Substitutions in a minibinder against a DUF3299 domain-containing protein

A tryptophan on a helix of the target lies near one end of a long, mostly hydrophobic strip, which runs past a methionine, a phenylalanine and several leucines to a charged rim. The target is a DUF3299 domain-containing protein from Betaproteobacteria, and the binder is a 91-residue minibinder that lays its first and fourth helices against this strip. All structures and effects here come from comparing predicted complexes, and none is measured.

Target sequence: MRPALPSIAPISRRLLTGLALALLSLGALAQGSKAADYPEIQWEELVPRDWNPADSFRDLQHLAGLPDSDDRVQELYDRMRKVWDEAPTVPQLEGKAVKIPGFIVPLEGNANGLREFLLVPYFGACIHTPPPPANQIILVRSKTPLKGFETMSAVWVSGTLGRERKGSDMGVSGYSLQAARVVKYTGK

Starting binder sequence: GIHKLMKAFAAMVKEVNEKTVEDAIDVLEEMIAEEDDEIMKALLENAKEEAEEFLEEVREAGAKGESIPLSVDVFRAFYEVFMYYVKVLAQ

A model of the two together, with the target as the first chain:
Amino acid sequence: MRPALPSIAPISRRLLTGLALALLSLGALAQGSKAADYPEIQWEELVPRDWNPADSFRDLQHLAGLPDSDDRVQELYDRMRKVWDEAPTVPQLEGKAVKIPGFIVPLEGNANGLREFLLVPYFGACIHTPPPPANQIILVRSKTPLKGFETMSAVWVSGTLGRERKGSDMGVSGYSLQAARVVKYTGK
Amino acid sequence: GIHKLMKAFAAMVKEVNEKTVEDAIDVLEEMIAEEDDEIMKALLENAKEEAEEFLEEVREAGAKGESIPLSVDVFRAFYEVFMYYVKVLAQ
């Protein structure tokens, strides 16, 4: 390998310049097609940065002083559940194209397949464990009925995210998503 | 077990520091050792893991002379434990 390849430099510079322009053009195309892409969003991004549910429990100090025999766990649960169901959403996420992985909690379907489900961030949520906060539950609506998806199927859901608070037997969702695609999650 | 955890949680929510977080972790360890329900054990282990991660943040903040609010992830993990107890185990 020759340390200074200047003898081919005029031709090499044209090729490098053309390659650099081609790379910039590819980058521009990728940027220009971002609206058709569904960038991955994390479940943590659905939580407003200034929301801390513990702020609603500043008066819990009286529970620390209670006798061990005092059973107020039901009252603690009821207060925490209310805070969870009322969990705020991020206004800037309205209408964003997103892709997010999660687990299916079926809500509505017919003989042709599943059309509405909750998407939750961890296995067993709403089924084996209590529902997550409303900002960690997405109500997914599918235009095309989905076949081959069962309770707790791990999936990628791509579509348009919206802010819609809705109660169901399985929990309160704070977001909705109009699904463009639902595919099985294979660990990669 | 659960009443002890409720009191530790209340103390931690009142004042976030190394001691209150460590005390909550100690209660979780005690409960994990005695828990037979597989789902509850997994919830307790998750709460311990979140609290341990948060404890490192509390220590780092304390080294700078700062305090930090309770982690939302820690709050969530404890919420799931209490809800599972109330809705499933206490029935």

Each variant is built on the best design so far, called the reference, and is compared with it. Substitutions always refer to the binder.

The first variant is V72M, on helix 4, where the valine rests against target N52 and P53. Applied to the reference, V72M is predicted to be binding-neutral. The methionine keeps target P53 and exchanges N52 for W51, while the backbone of binder L70 loses its hydrogen bond to target N52. The gain and the losses plausibly cancel. V72 stays.

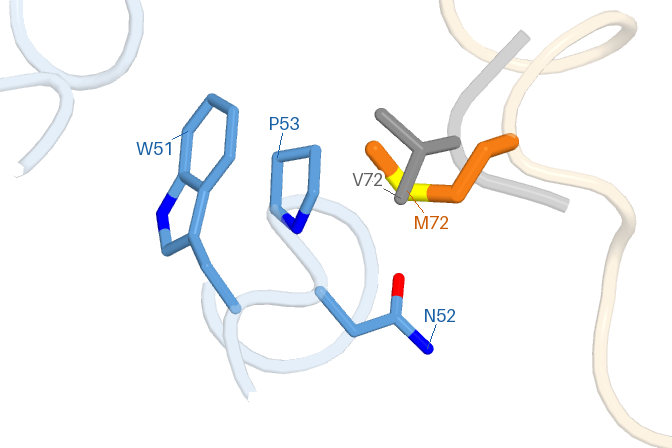
V72M beside target W51, N52 and P53, with the old side chain in gray, the new one in orange and target residues in blue. Here and below, any dashes link polar atoms that lie close in one sampled model; the discussion ignores those that don't recur across predictions.

V13F enlarges a helix 1 valine that sits against target F57. Judged against the reference, V13F confers diminished predicted binding. The phenylalanine cannot be placed with confidence, so there are no new contacts to interpret. The space beside target F57 may be too small for another ring, but this is a guess. V13 stays.

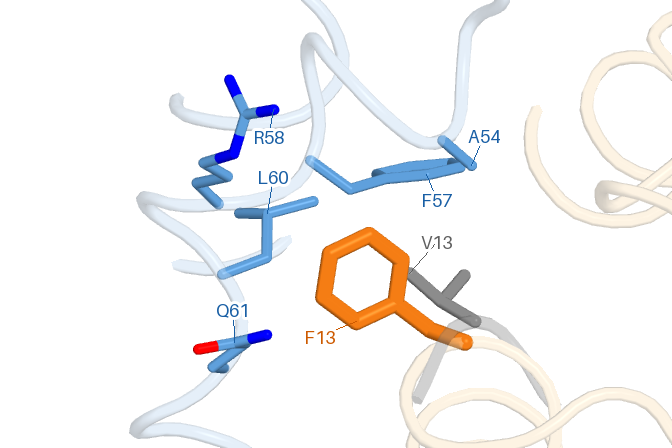
V13F with target A54, F57, R58, L60 and Q61.

K14E reverses the charge of the next residue along helix 1, a lysine in contact with target Q61. Where K14E is made, the binder's computed affinity climbs. The glutamate still touches target Q61, and the contact changes lie elsewhere. Binder H3 gains hydrogen bonds to target D70 and the backbone of S69, while helix 4 gives up some packing with target N52, A54 and R81. Target R58 is near position 14, so removing a positive charge may help, though the local contacts do not establish this. The K14E variant becomes the reference.

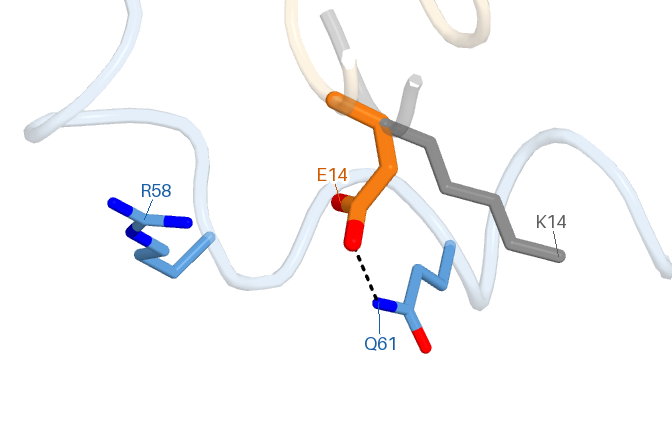
K14E with target R58 and Q61.

A10L lengthens a helix 1 side chain whose methyl group touches target L60. According to the structural model, A10L increases binding to the target. The leucine keeps target L60, its backbone forms a hydrogen bond to target Q61, and neighboring binder F9 now meets target F57. The likely reason is that leucine fills hydrophobic space that alanine leaves open, seating this part of the helix better. A10L is carried forward with K14E.

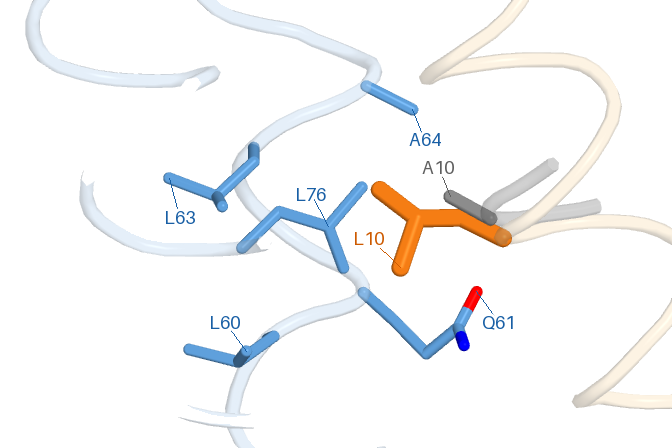
A10L among target L60, Q61, L63, A64 and L76.

K7R alters a helix 1 lysine that lies against target A64 and forms a salt bridge with target D68. Note: K7R is expected to leave the strength of the complex about unchanged. Arginine makes the same contacts, as fits another long, positive side chain. Elsewhere, binder L10 reaches target A64, and binder K87 comes near the like charge of target R81. The guanidinium group seems to add nothing useful, and K7 stays.

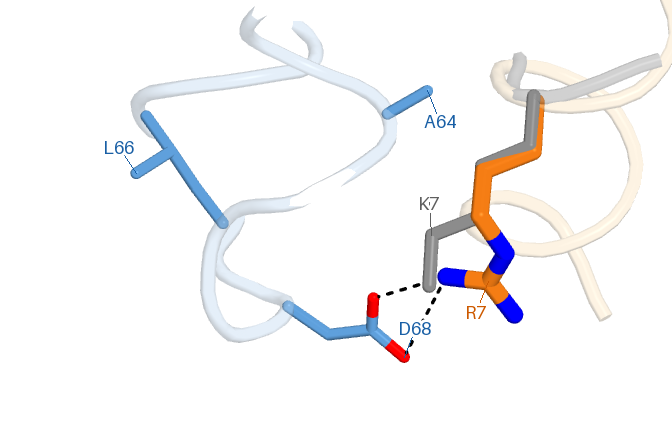
K7R with target A64, L66 and D68.

M6I+L10F changes successive turns of helix 1. Binder M6 lies across target R72, V73 and L76, and binder L10 touches target L60, with its backbone bonded to Q61. Checked in silico, the pair looks like a large downgrade. The isoleucine retains only target L76, whereas the phenylalanine keeps the leucine's contacts and adds packing with target Q61, A64 and L76. The start of the helix also changes partners: binder I2 moves from target V73 to D68, and binder H3 loses target S69. The beta-branched isoleucine may lack reach, or the ring may wedge the helix out of place, and this variant cannot separate the two. Neither substitution is kept.

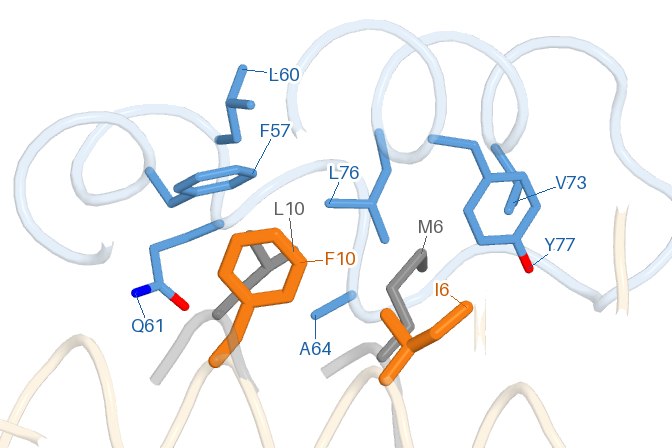
M6I+L10F with target F57, L60, Q61, A64, V73, L76 and Y77.

A90K sits at the end of helix 4, where the alanine only grazes target D70. Applied to the reference, A90K is binding-neutral in the model. The lysine lies against target D70 and donates a hydrogen bond to target Q74. Polar contacts at the edge of an interface compete with water, and these probably just repay the cost of ordering a flexible side chain. A90 stays.

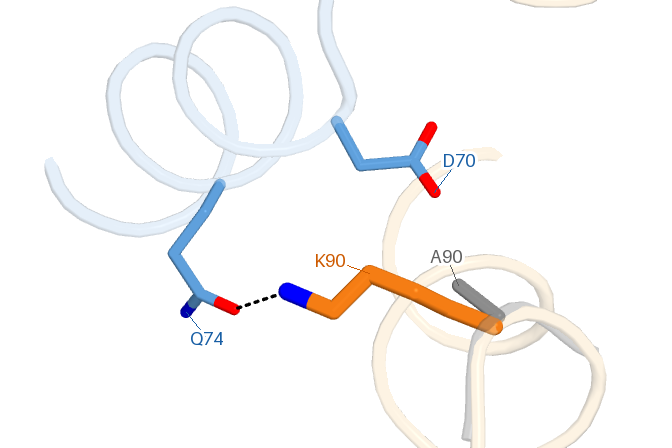
A90K with target D70 and Q74.

M6L+M83H replaces a methionine on each helix. Binder M6 contacts target R72, V73 and L76, and binder M83 contacts target Y77 and P130. Judged against the reference, the pair confers improved predicted binding. The leucine keeps all of its predecessor's partners, as does the histidine, which adds a hydrogen bond to target Y77. Binder L10 extends to target L63 and A64. On the other side of the balance, binder H3 loses its hydrogen bonds to target S69 and D70, binder V86 leaves target V73, and binder K7 nears the positive target R72.

Leucine may cover the same patch with less flexibility, and histidine offers the tyrosine a polar partner, but neither is tested alone and neither can take the credit. Both enter the reference.

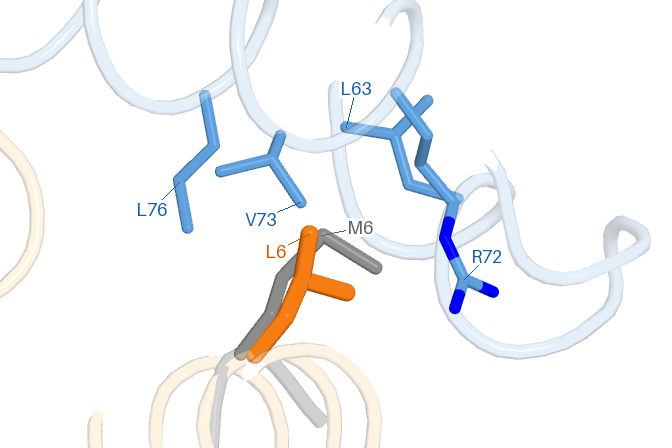
M6L with target L63, R72, V73 and L76.

E80H changes a helix 4 glutamate that leans on P130, in a loop of the target. Where E80H is made, modelled affinity is preserved. The histidine rests on the same proline, which suggests that this contact does not depend on a negative charge. E80 stays.

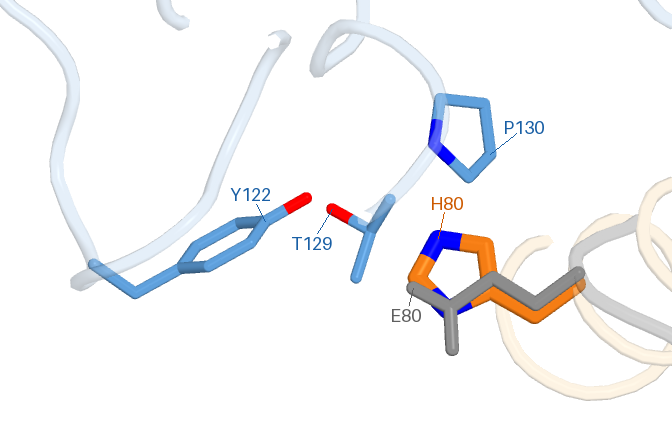
E80H with target Y122, T129 and P130.

I2F places a ring at the start of helix 1, where the isoleucine meets target V73. According to the structural model, I2F decreases binding to the target. The phenylalanine makes only glancing contact with that valine. Binder L6 gains target L63 and binder K7 moves away from target R72, but these changes do not compensate. A compact aliphatic side chain apparently fits the valine better than a flat ring does. I2 stays.

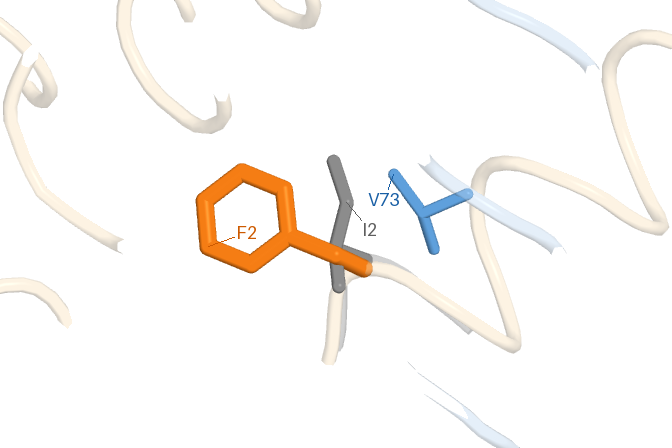
I2F with target V73.

Y79I+F82W alters the middle of helix 4. Binder Y79 spans target Y77, M80, R81, W84 and P130, and binder F82 covers target V73, L76 and M80. Note: Y79I+F82W is expected to weaken the complex. The isoleucine holds only target M80 and W84, while the tryptophan keeps the phenylalanine's partners and adds target Y77. Binder F75 also loses target M80, and binder R76 loses target W84. The reduced coverage at position 79 is a likely cause, although crowding by the tryptophan cannot be excluded. The reference is unchanged.

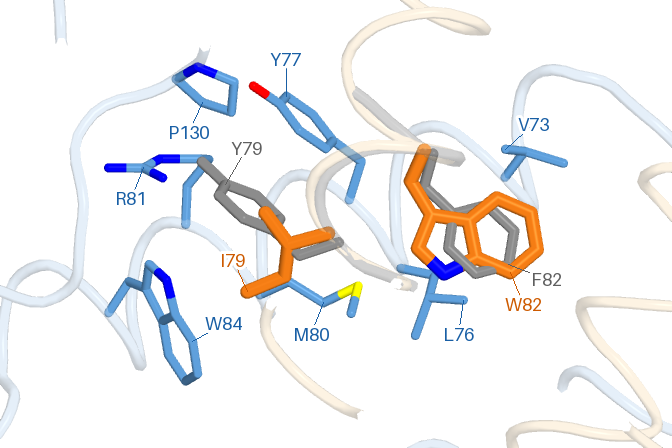
Y79I+F82W with target V73, L76, Y77, M80, R81, W84 and P130.

L6D+Y79M replaces the same tyrosine, along with the helix 1 leucine that covers target R72, V73 and L76. Checked in silico, this variant looks like a much poorer binder. The aspartate touches only target L76, and the methionine only target M80 and W84. The salt bridge from binder K7 to target D68 breaks, binder E80 leaves target P130, and binder F82 leaves target V73. A carboxylate against hydrophobic residues probably pays heavily for shedding water, and methionine, like isoleucine, does not reproduce the tyrosine's broad footprint. The share due to each is unknown, and both are dropped.

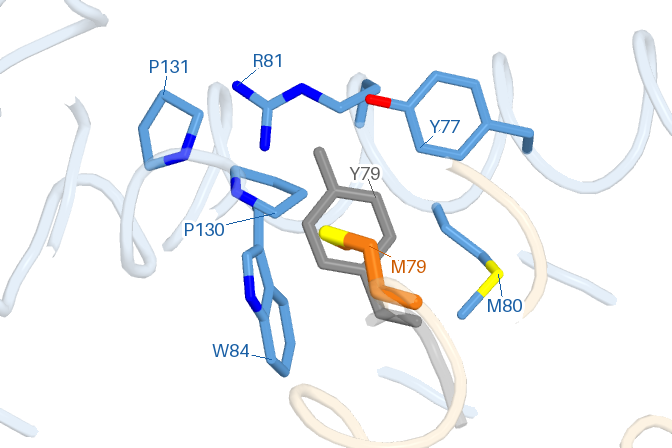
Y79M with target Y77, M80, R81, W84, P130 and P131.

F9K changes a helix 1 ring that sits among target F57, L76 and M80. Applied to the reference, F9K is predicted to disfavor binding strongly. The lysine still runs along target L76 and M80 but loses F57. Its neighbors suffer too: binder L10 loses target L60 and the hydrogen bond to Q61, and binder K7 loses target A64. Here a single substitution is responsible, most likely because it puts a charge in a nonpolar pocket and removes a ring that bridges separate helical stretches of the target. F9 stays.

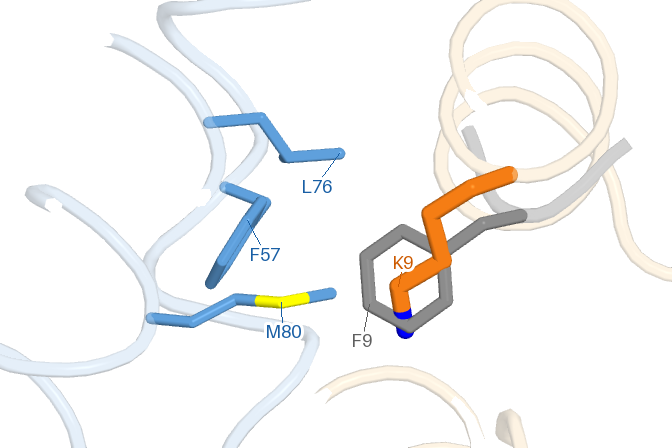
F9K with target F57, L76 and M80.

F75I replaces a helix 4 ring in contact with target P53, F57, M80, V83 and W84. Judged against the reference, F75I confers improved binding in the model. The isoleucine gives up target M80 and V83, keeps P53, F57 and W84, and gains A54. Binder V13 moves from target A54 to R58, with which it also forms a backbone hydrogen bond. Binder E80 gains target T129, and binder E14 eases away from target Q61.

The smaller side chain may let the helices settle more comfortably. The bond to target R58 also appears in several poorer variants, so it is not a sufficient explanation. F75I joins the reference.

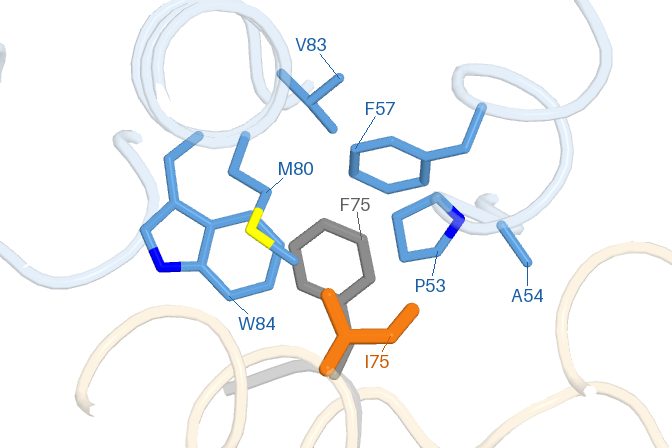
F75I with target P53, A54, F57, M80, V83 and W84.

E14L returns to a helix 1 position where the glutamate now only brushes target R58 and Q61. Where E14L is made, predicted affinity holds about level. The leucine restores packing with target Q61. Since an uncharged residue does as well as glutamate in this background, the earlier gain from K14E may owe more to losing the lysine than to adding an acid. E14 stays.

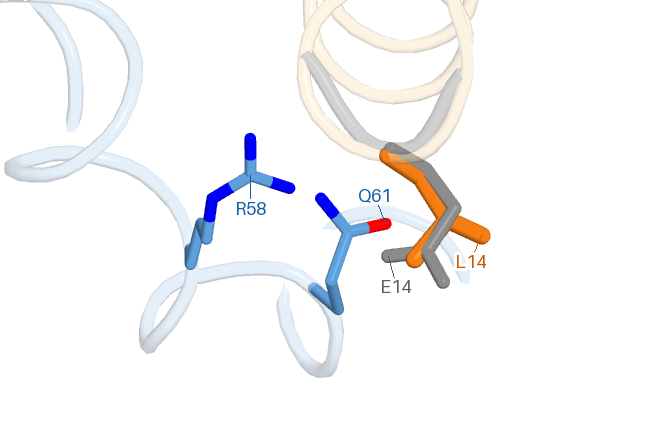
E14L with target R58 and Q61.

K7E reverses the charge of the helix 1 lysine that touches target A64, pairs with D68 and lies close to R72. According to the structural model, K7E leaves binding essentially unaffected. The glutamate keeps target A64, forms a salt bridge with R72 and sits near the like charge of D68. Either charge thus finds both an attractive and a repulsive neighbor, which may be why lysine, arginine and glutamate fare alike here. K7 stays.

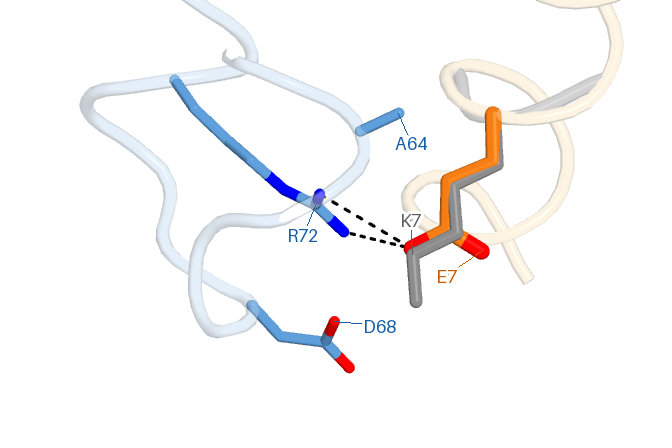
K7E with target A64, D68 and R72.

The best design overall is M6L+A10L+K14E+F75I+M83H. It is predicted to bind far better than the starting design, and its interface is modelled with confidence.

Final binder sequence: GIHKLLKAFLAMVEEVNEKTVEDAIDVLEEMIAEEDDEIMKALLENAKEEAEEFLEEVREAGAKGESIPLSVDVIRAFYEVFHYYVKVLAQ

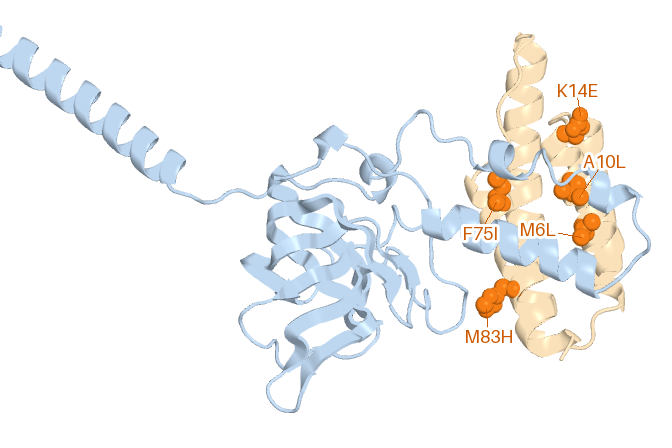
The whole final complex, with the target in pale blue, the binder in pale orange and the side chains that differ from the start as orange spheres.

The predictions favor a binder that covers the target's hydrophobic strip with nonpolar side chains of well-matched size. On binder helix 1, that means phenylalanine at 9 against target F57, L76 and M80, leucine at 10 against target L60, L63 and A64, and compact branched residues at 2 and 13. On binder helix 4, they favor isoleucine over phenylalanine at 75, beside target P53, F57 and W84. The evidence for leucine at 6, tyrosine at 79, phenylalanine at 82 and a histidine at 83 that bonds to target Y77 comes only from paired substitutions.

The binder's periphery is more tolerant. Positions 7, 72, 80 and 90 accept the alternatives tried, with no predicted benefit from the new contacts, and position 14 takes glutamate or leucine. The predictions argue against lysine at 9 above all, and also against lysine at 14 and phenylalanine at 2 or 13. With less certainty about the individual cause, they disfavor aspartate or isoleucine at 6, phenylalanine at 10, tryptophan at 82 and loss of the ring at 79.